# Fitting a minibinder to a NYN domain surface

A surface that mixes greasy side chains with charged ones poses a chemical problem: a binder has to cover the nonpolar parts without stranding a charge away from water or a partner. This site, on a NYN domain-containing protein from Pseudomonadota, sets isoleucine, methionine and leucine among aspartates and arginines on its helices, beside a loop with aromatic and polar residues.

Target sequence: MANGDVSRLAVLIDADNASAKVIQDLLGEVSKYGTATVKRAYGDWTTSNLAGWKAQLHRHAVQPIQQFAYTFGKNSTDSAFIIDAMDLLYAGNVDGFVLVSSDSDFTRLATRLREAGKVVYGLGERKTP

Starting minibinder: SRVAKYREPIKVALEKMVKNGYVPDSAEAQTEAFIRMFDYFVKNGLSPELKRRIINDDGSEMASLLAAQ

Modelled complex:
Amino acid sequence: MANGDVSRLAVLIDADNASAKVIQDLLGEVSKYGTATVKRAYGDWTTSNLAGWKAQLHRHAVQPIQQFAYTFGKNSTDSAFIIDAMDLLYAGNVDGFVLVSSDSDFTRLATRLREAGKVVYGLGERKTP
Amino acid sequence: SRVAKYREPIKVALEKMVKNGYVPDSAEAQTEAFIRMFDYFVKNGLSPELKRRIINDDGSEMASLLAAQ
């Protein structure tokens, strides 16, 4: 493939299952592969569990997307994440995705995005520090 | 957004499918079902009649539609 194109990347972060501590290193690594034209973090921001994210969201211009832990128990944050990923896929304005989540929660989503011709990078920690 | 209108019907259907055993209670299975329902509705639309049935049944209607694919 042509190596000179600037890839437009959607960076989607499952904040309920990822550490704010890694966001700077994550975005630095992403910049080597393209431009993060979409940066979103998904979680229930009404809880104190995500208090460490406030400074990182501001510093890195990451958009917080509110989800309530409602329907799927531990999987509730996944629904807005999945909806936005599918919406971005069908809009066609990005060339790839960076999915930041614990373990293999989004393996099927990554597979679906790749089937549609998008580049997908998975940046998961097996356990948040 | 193009798929946002499907969000609520899909969430309701998935809840029922998991509760009633049509979809395993695992992240992988739920994500699979979620994606398949979005793809289904993008391709086929969501009529008011189908939406009403999804909302009012036990999840079997959507489970049957996905199995037929």

All structures and binding outcomes here are computed predictions, not laboratory measurements. The binder has 69 residues, so every residue numbered 70 or higher belongs to the target. Each trial alters the working design, the best-ranked variant so far, and is compared with it.

## The N-terminus and the face of helix 2

What does S1R do at the binder's very first residue? Predicted binding stays about level. S1 hydrogen-bonds to the target's D87 and rests against it. Arginine could in principle pair with that acid, but R1 finds no steady partner, which suggests that the serine's contact is dispensable. The starting sequence remains the working design.

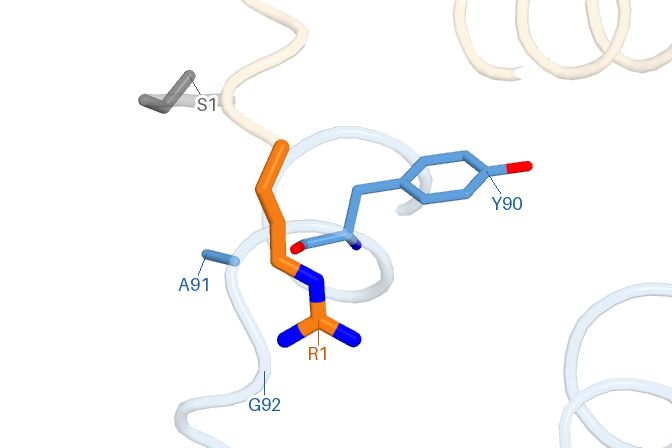
S1R near the target's Y90, A91 and G92, with the old binder laid onto the new pose, the old side chain gray, the new one orange and target residues blue. Dashes in these pictures mark polar contacts in a single prediction; some don't hold up in repeat predictions, and the text doesn't count them.

What if S1R comes with I35A, in helix 2? The result is a predicted loss. I35 lies against the target's M86, L109 and R112, whereas the variant cannot be placed reliably. Since S1R alone is neutral, I35A is the likely cause, probably because a methyl group leaves this largely nonpolar patch unfilled. Neither change is kept.

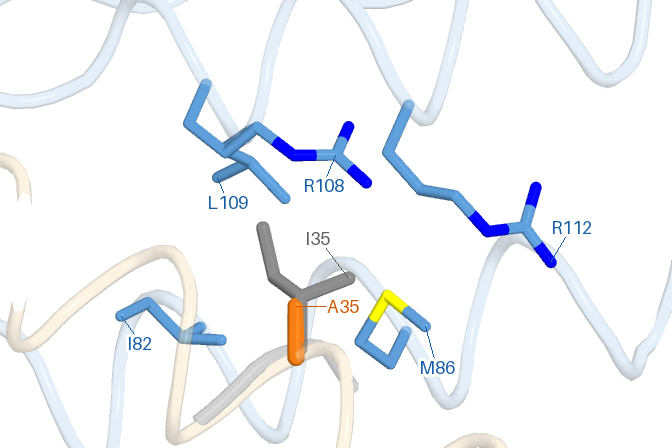
I35A, with the variant laid onto the earlier pose, among the target's I82, M86, R108, L109 and R112.

How do F34T and D39Y, both in helix 2, fare together? They bring a predicted loss and are dropped. F34 touches the target's F72, S79 and I82, while D39 hydrogen-bonds to Y90 and forms a salt bridge with R112. The variant has no dependable bound structure. It gives up both nonpolar bulk and a charge, and this trial cannot separate their costs.

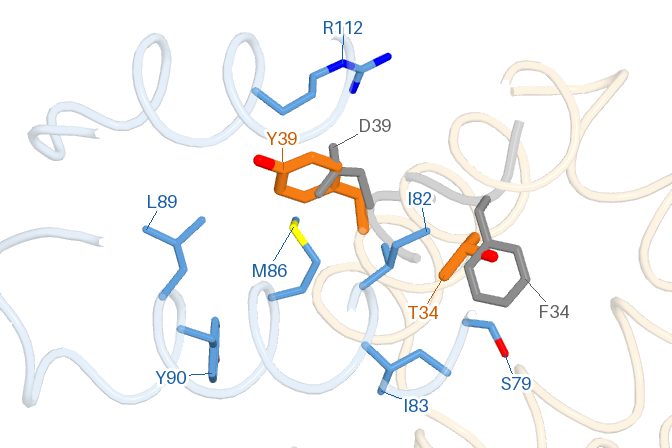
F34T and D39Y, with target residues including S79, I82, Y90 and R112.

What follows from S26D, in the loop before helix 2, together with D39W? A large predicted loss rules the pair out. S26 only grazes the target's N75, so suspicion falls on the bulky, neutral tryptophan, which cannot reproduce the charge pairing of D39 with R112. That remains an inference, as the variant's position on the target is uncertain.

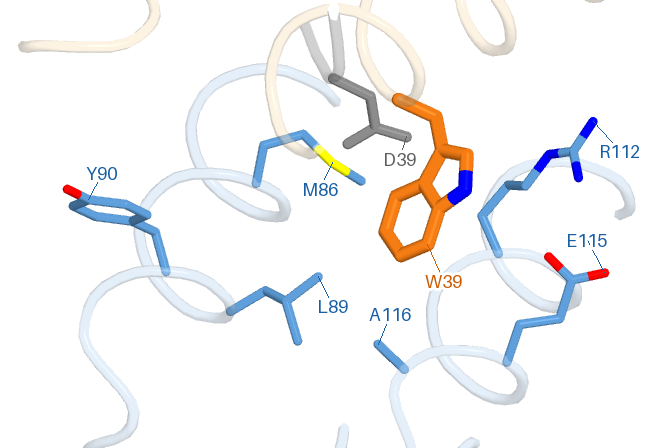
D39W, with target residues including M86, Y90 and R112.

## The polar flanks and the nonpolar centre

How does the design respond to K11E in helix 1 and E32D in helix 2? There is a predicted gain, and both changes enter the working design. Position 11 makes only light contact near the target's F72 and S79 before and after, and the shorter D32 preserves the salt bridge with R108. Elsewhere, the binder's D25 meets K74 and F34 reaches I83. The binder may sit more snugly, but neither change can take the credit alone.

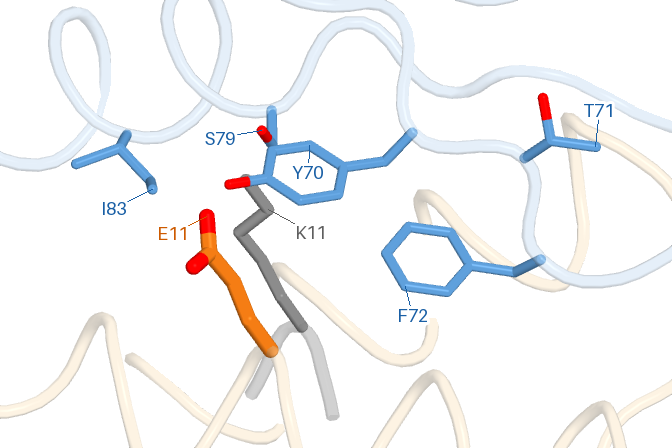
K11E beside the target's Y70, T71, F72, S79 and I83.

Does A27S, early in helix 2, make a difference? Hardly any is predicted, so alanine stays. A27 brushes the target's N75 and D105, and the serine hydroxyl adds a hydrogen bond to D105 while the binder's D25 loses touch with K74. An exposed hydrogen bond competes with water, which may explain the lack of benefit.

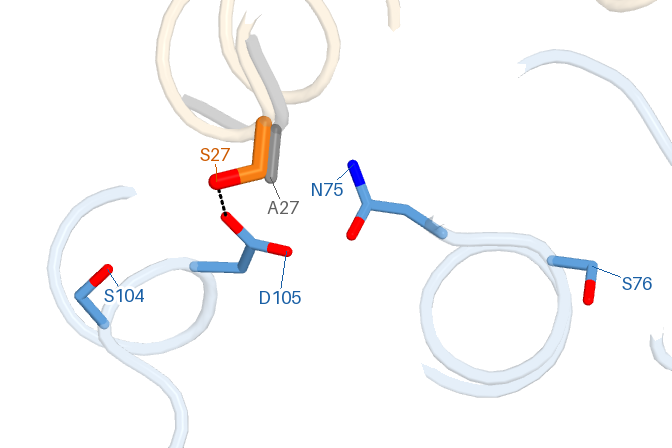
A27S near the target's N75, S76, S104 and D105.

What happens when D39A and V42S shrink side chains farther along helix 2? The predicted loss is large, and both are discarded. Alanine cannot supply the bonds that D39 makes to the target's Y90 and R112, and serine lacks the nonpolar surface that V42 lays against Y90. No trustworthy complex emerges, and either change could contribute.

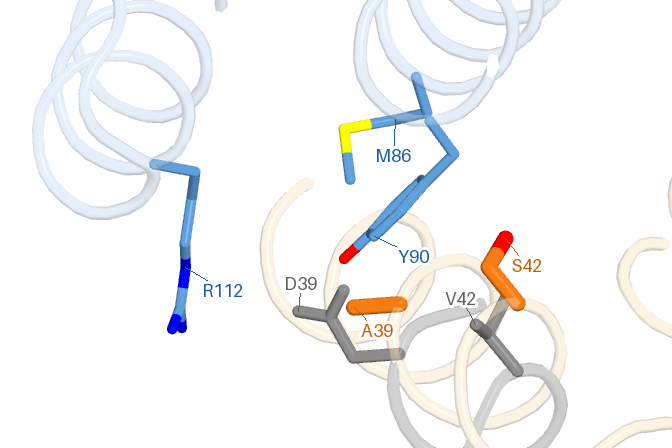
D39A and V42S facing the target's M86, Y90 and R112.

What comes of F34L, which trades a ring for a branched chain in helix 2? It yields a large predicted gain and joins the working design. Leucine touches the same target residues as phenylalanine: S79, I82 and I83. The new contacts lie nearby, where A27 meets T77 and forms a backbone hydrogen bond with N75, and Q30 bonds to the backbone of T77. The smaller side chain plausibly lets helix 2 settle against the target's loop.

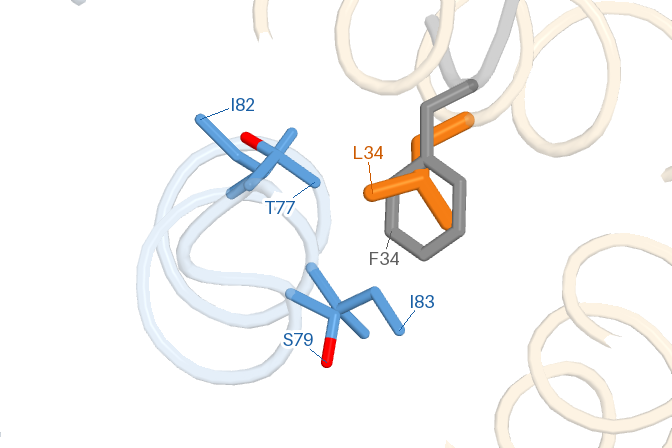
F34L among the target's T77, S79, I82 and I83.

## The rim, the target's loop and the middle of helix 2

Does R2K, at the start of helix 1, matter? Predicted binding is essentially unchanged, and R2 is retained. Both basic side chains hydrogen-bond to the backbone of the target's Y90, so lysine appears able to do the same job.

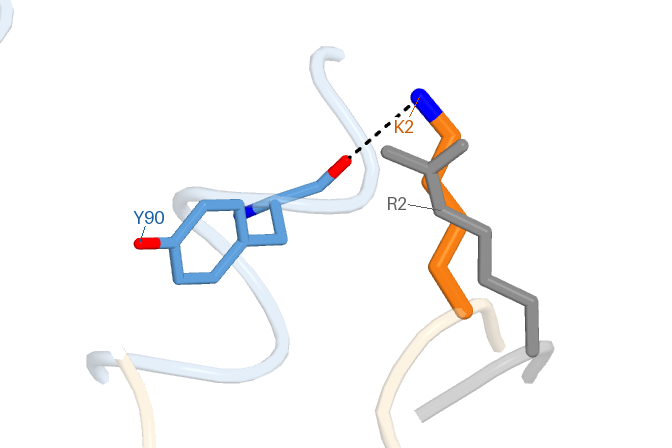
R2K beside the target's Y90.

What about R7N in helix 1 with Q30M in helix 2? The prediction is a draw, and neither is adopted. R7 lies on the target's I83 and forms a salt bridge with D84, whereas N7 merely skims I83. Methionine gives up the hydrogen bond from Q30 to the T77 backbone but extends its contact to F72 and N75. The effects may cancel, or both may be small.

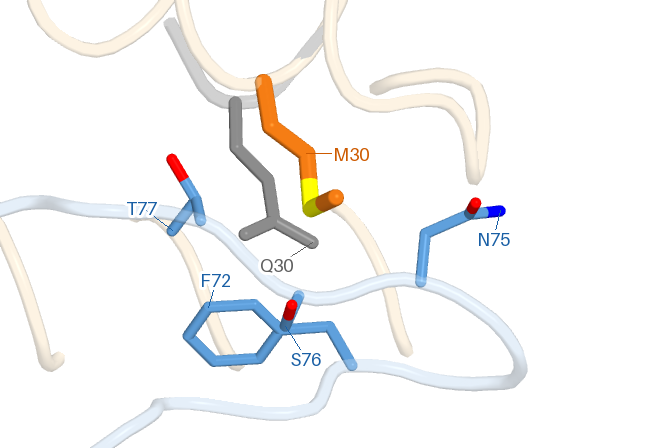
Q30M along the target's F72, N75, S76 and T77.

Where do D25L in the connecting loop and I35Q in helix 2 lead? They produce a predicted loss and are set aside. D25 makes a backbone hydrogen bond to the target's N75, while L25 has no lasting contact. Q35 still touches M86, R108, L109 and R112, but its polar amide may suit that patch less well than isoleucine does. Either change could be responsible.

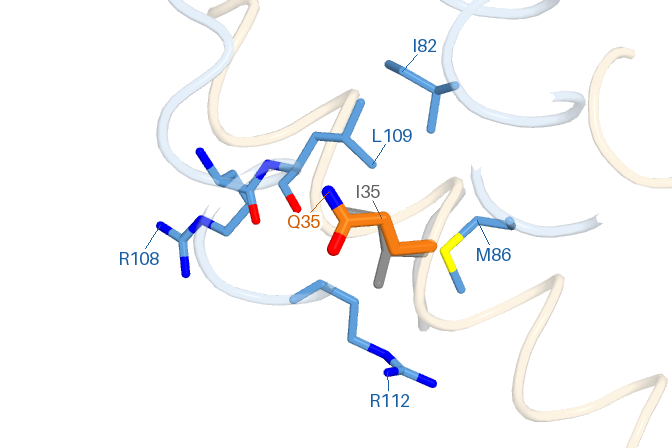
I35Q among the target's I82, M86, R108, L109 and R112.

What does D39I do on its own in helix 2? It causes a large predicted loss, so aspartate stays. Isoleucine finds the target's M86 but forfeits the hydrogen bond to Y90 and the salt bridge with R112. With the change isolated, the likely lesson is that nonpolar contact cannot replace these polar bonds.

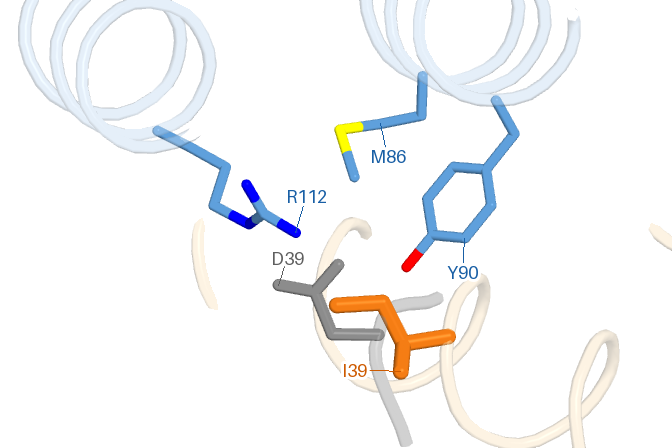
D39I facing the target's M86, Y90 and R112.

How is Q30V received in helix 2? Neither a gain nor a loss is predicted, and glutamine remains. Valine cannot hydrogen-bond through its side chain to the target's T77 backbone, but it still touches T77 and exchanges S76 for F72. As with methionine, nonpolar contact with this loop seems an adequate substitute.

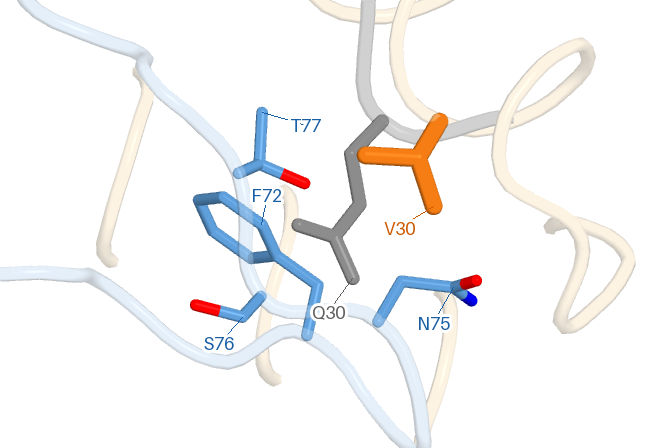
Q30V beside the target's F72, N75, S76 and T77.

And D39Y, this time without a companion change? The outcome is a large predicted loss, leaving the working design as it is. Tyrosine makes only glancing contact with the target's Y90 and R112, while the binder's T31 and I35 come away from R108 and L34 from I83. Its hydroxyl is apparently no replacement for a compact, charged carboxylate.

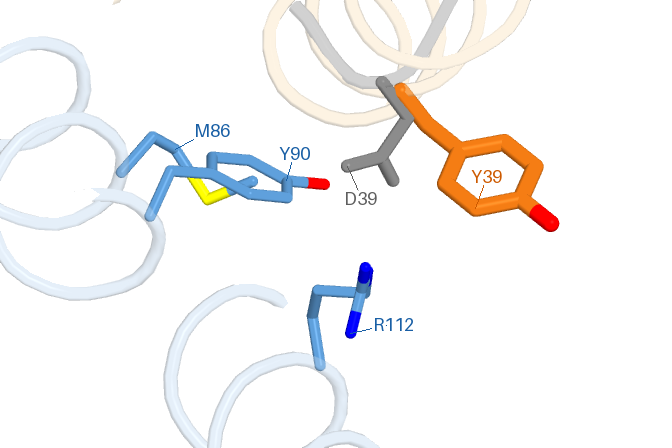
D39Y near the target's M86, Y90 and R112.

## The tip of helix 1 and the length of helix 2

What is the effect of V3A, in the first turn of helix 1? A predicted gain carries it into the working design. V3 rests against the target's D87. A3 keeps that contact, and the backbones of both A3 and R2 now hydrogen-bond to D87, which lets go of S1. A helix's first turn has free NH groups that suit an acid, and the smaller side chain probably lets D87 reach them.

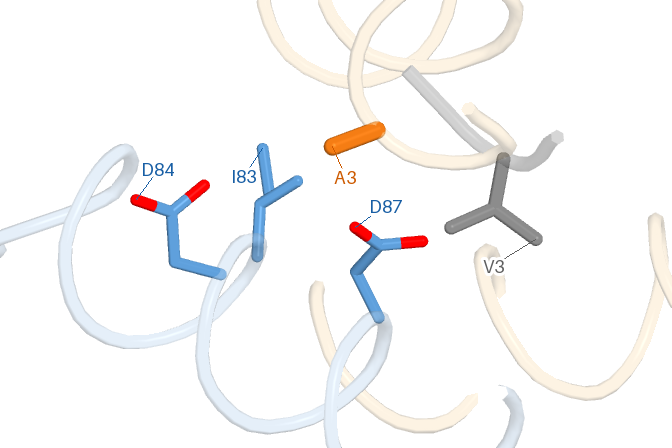
V3A, with the old binder laid onto the new pose, near the target's I83, D84 and D87.

How do Q30T and L34Y act together in helix 2? They give a predicted loss and are not kept. T30 bonds to the backbone of the target's T77 but lacks the hold that Q30 has on F72. Y34 touches S79 and I82, just as leucine does. A ring may fit less well here, in line with F34L, although the paired change leaves that unproven.

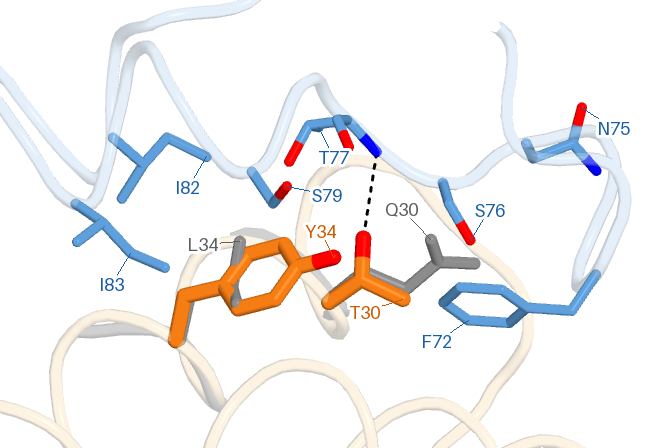
L34Y and Q30T, with target residues including F72, T77, S79 and I82.

What if R2E reverses a charge in helix 1 alongside D39I? The pair is rejected with a predicted loss. E2 keeps the backbone bond to the target's D87 but loses the contact that R2 has with Y90. I39 lies against M86 and Y90 without the aspartate's polar bonds. Its earlier showing alone makes D39I the likelier cause.

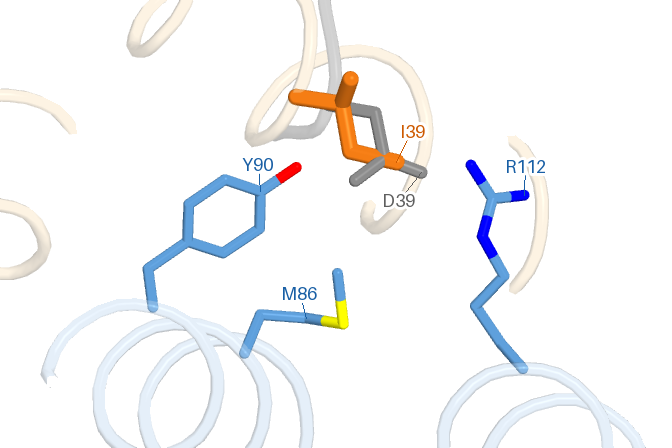
D39I with the target's M86, Y90 and R112.

Does A27S behave differently in the present working design? Once again predicted binding holds steady, and alanine is kept. A27 lightly touches the target's N75 and T77, whereas S27 leans on D105. This position seems to accept either small residue.

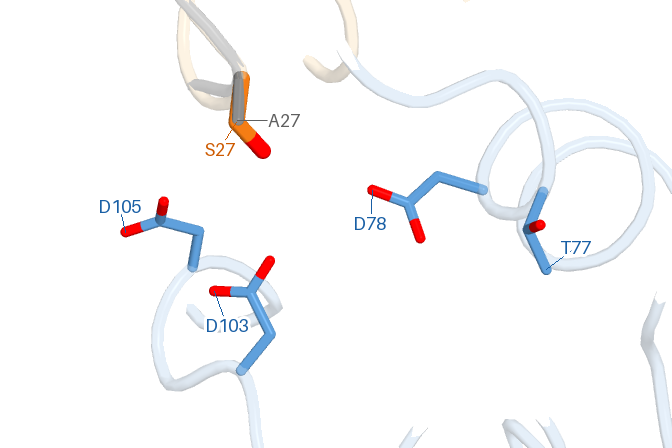
A27S near the target's T77, D78, D103 and D105.

## The whole interface

The best-ranked design in the series carries V3A, K11E, E32D and F34L, which together amount to a large predicted gain over the start, with a confidently modelled interface.

Final minibinder: SRAAKYREPIEVALEKMVKNGYVPDSAEAQTDALIRMFDYFVKNGLSPELKRRIINDDGSEMASLLAAQ

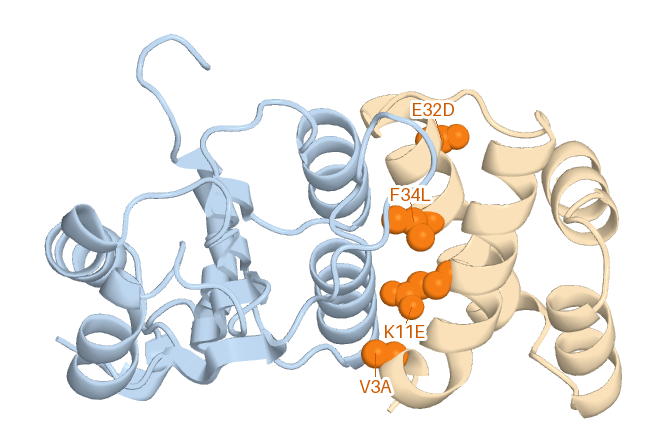
The final complex, with the target pale blue, the binder pale orange and side chains that differ from the start as orange spheres.

The predictions favor a nonpolar stripe along the binder's helix 2, flanked by acids. Leucine at 34 covers the target's S79 and I82, and isoleucine at 35 sits against M86 and L109. F38 and V42 extend the stripe to Y90, though neither is tested alone. Aspartate at 39 pairs with Y90 and R112, and every variant lacking it shows a predicted loss. An acid at 32 meets R108.

On helix 1, the predictions favor a small residue at 3, with the backbone offered to the target's D87. Glutamate at 11 is supported only together with aspartate at 32. Positions 1, 27 and 30 tolerate some variety, and position 2 accepts lysine for arginine. Above all, the predictions argue against a neutral residue at 39. They also disfavor an aromatic ring at 34, alanine at 35 and, less certainly, a polar side chain at 35.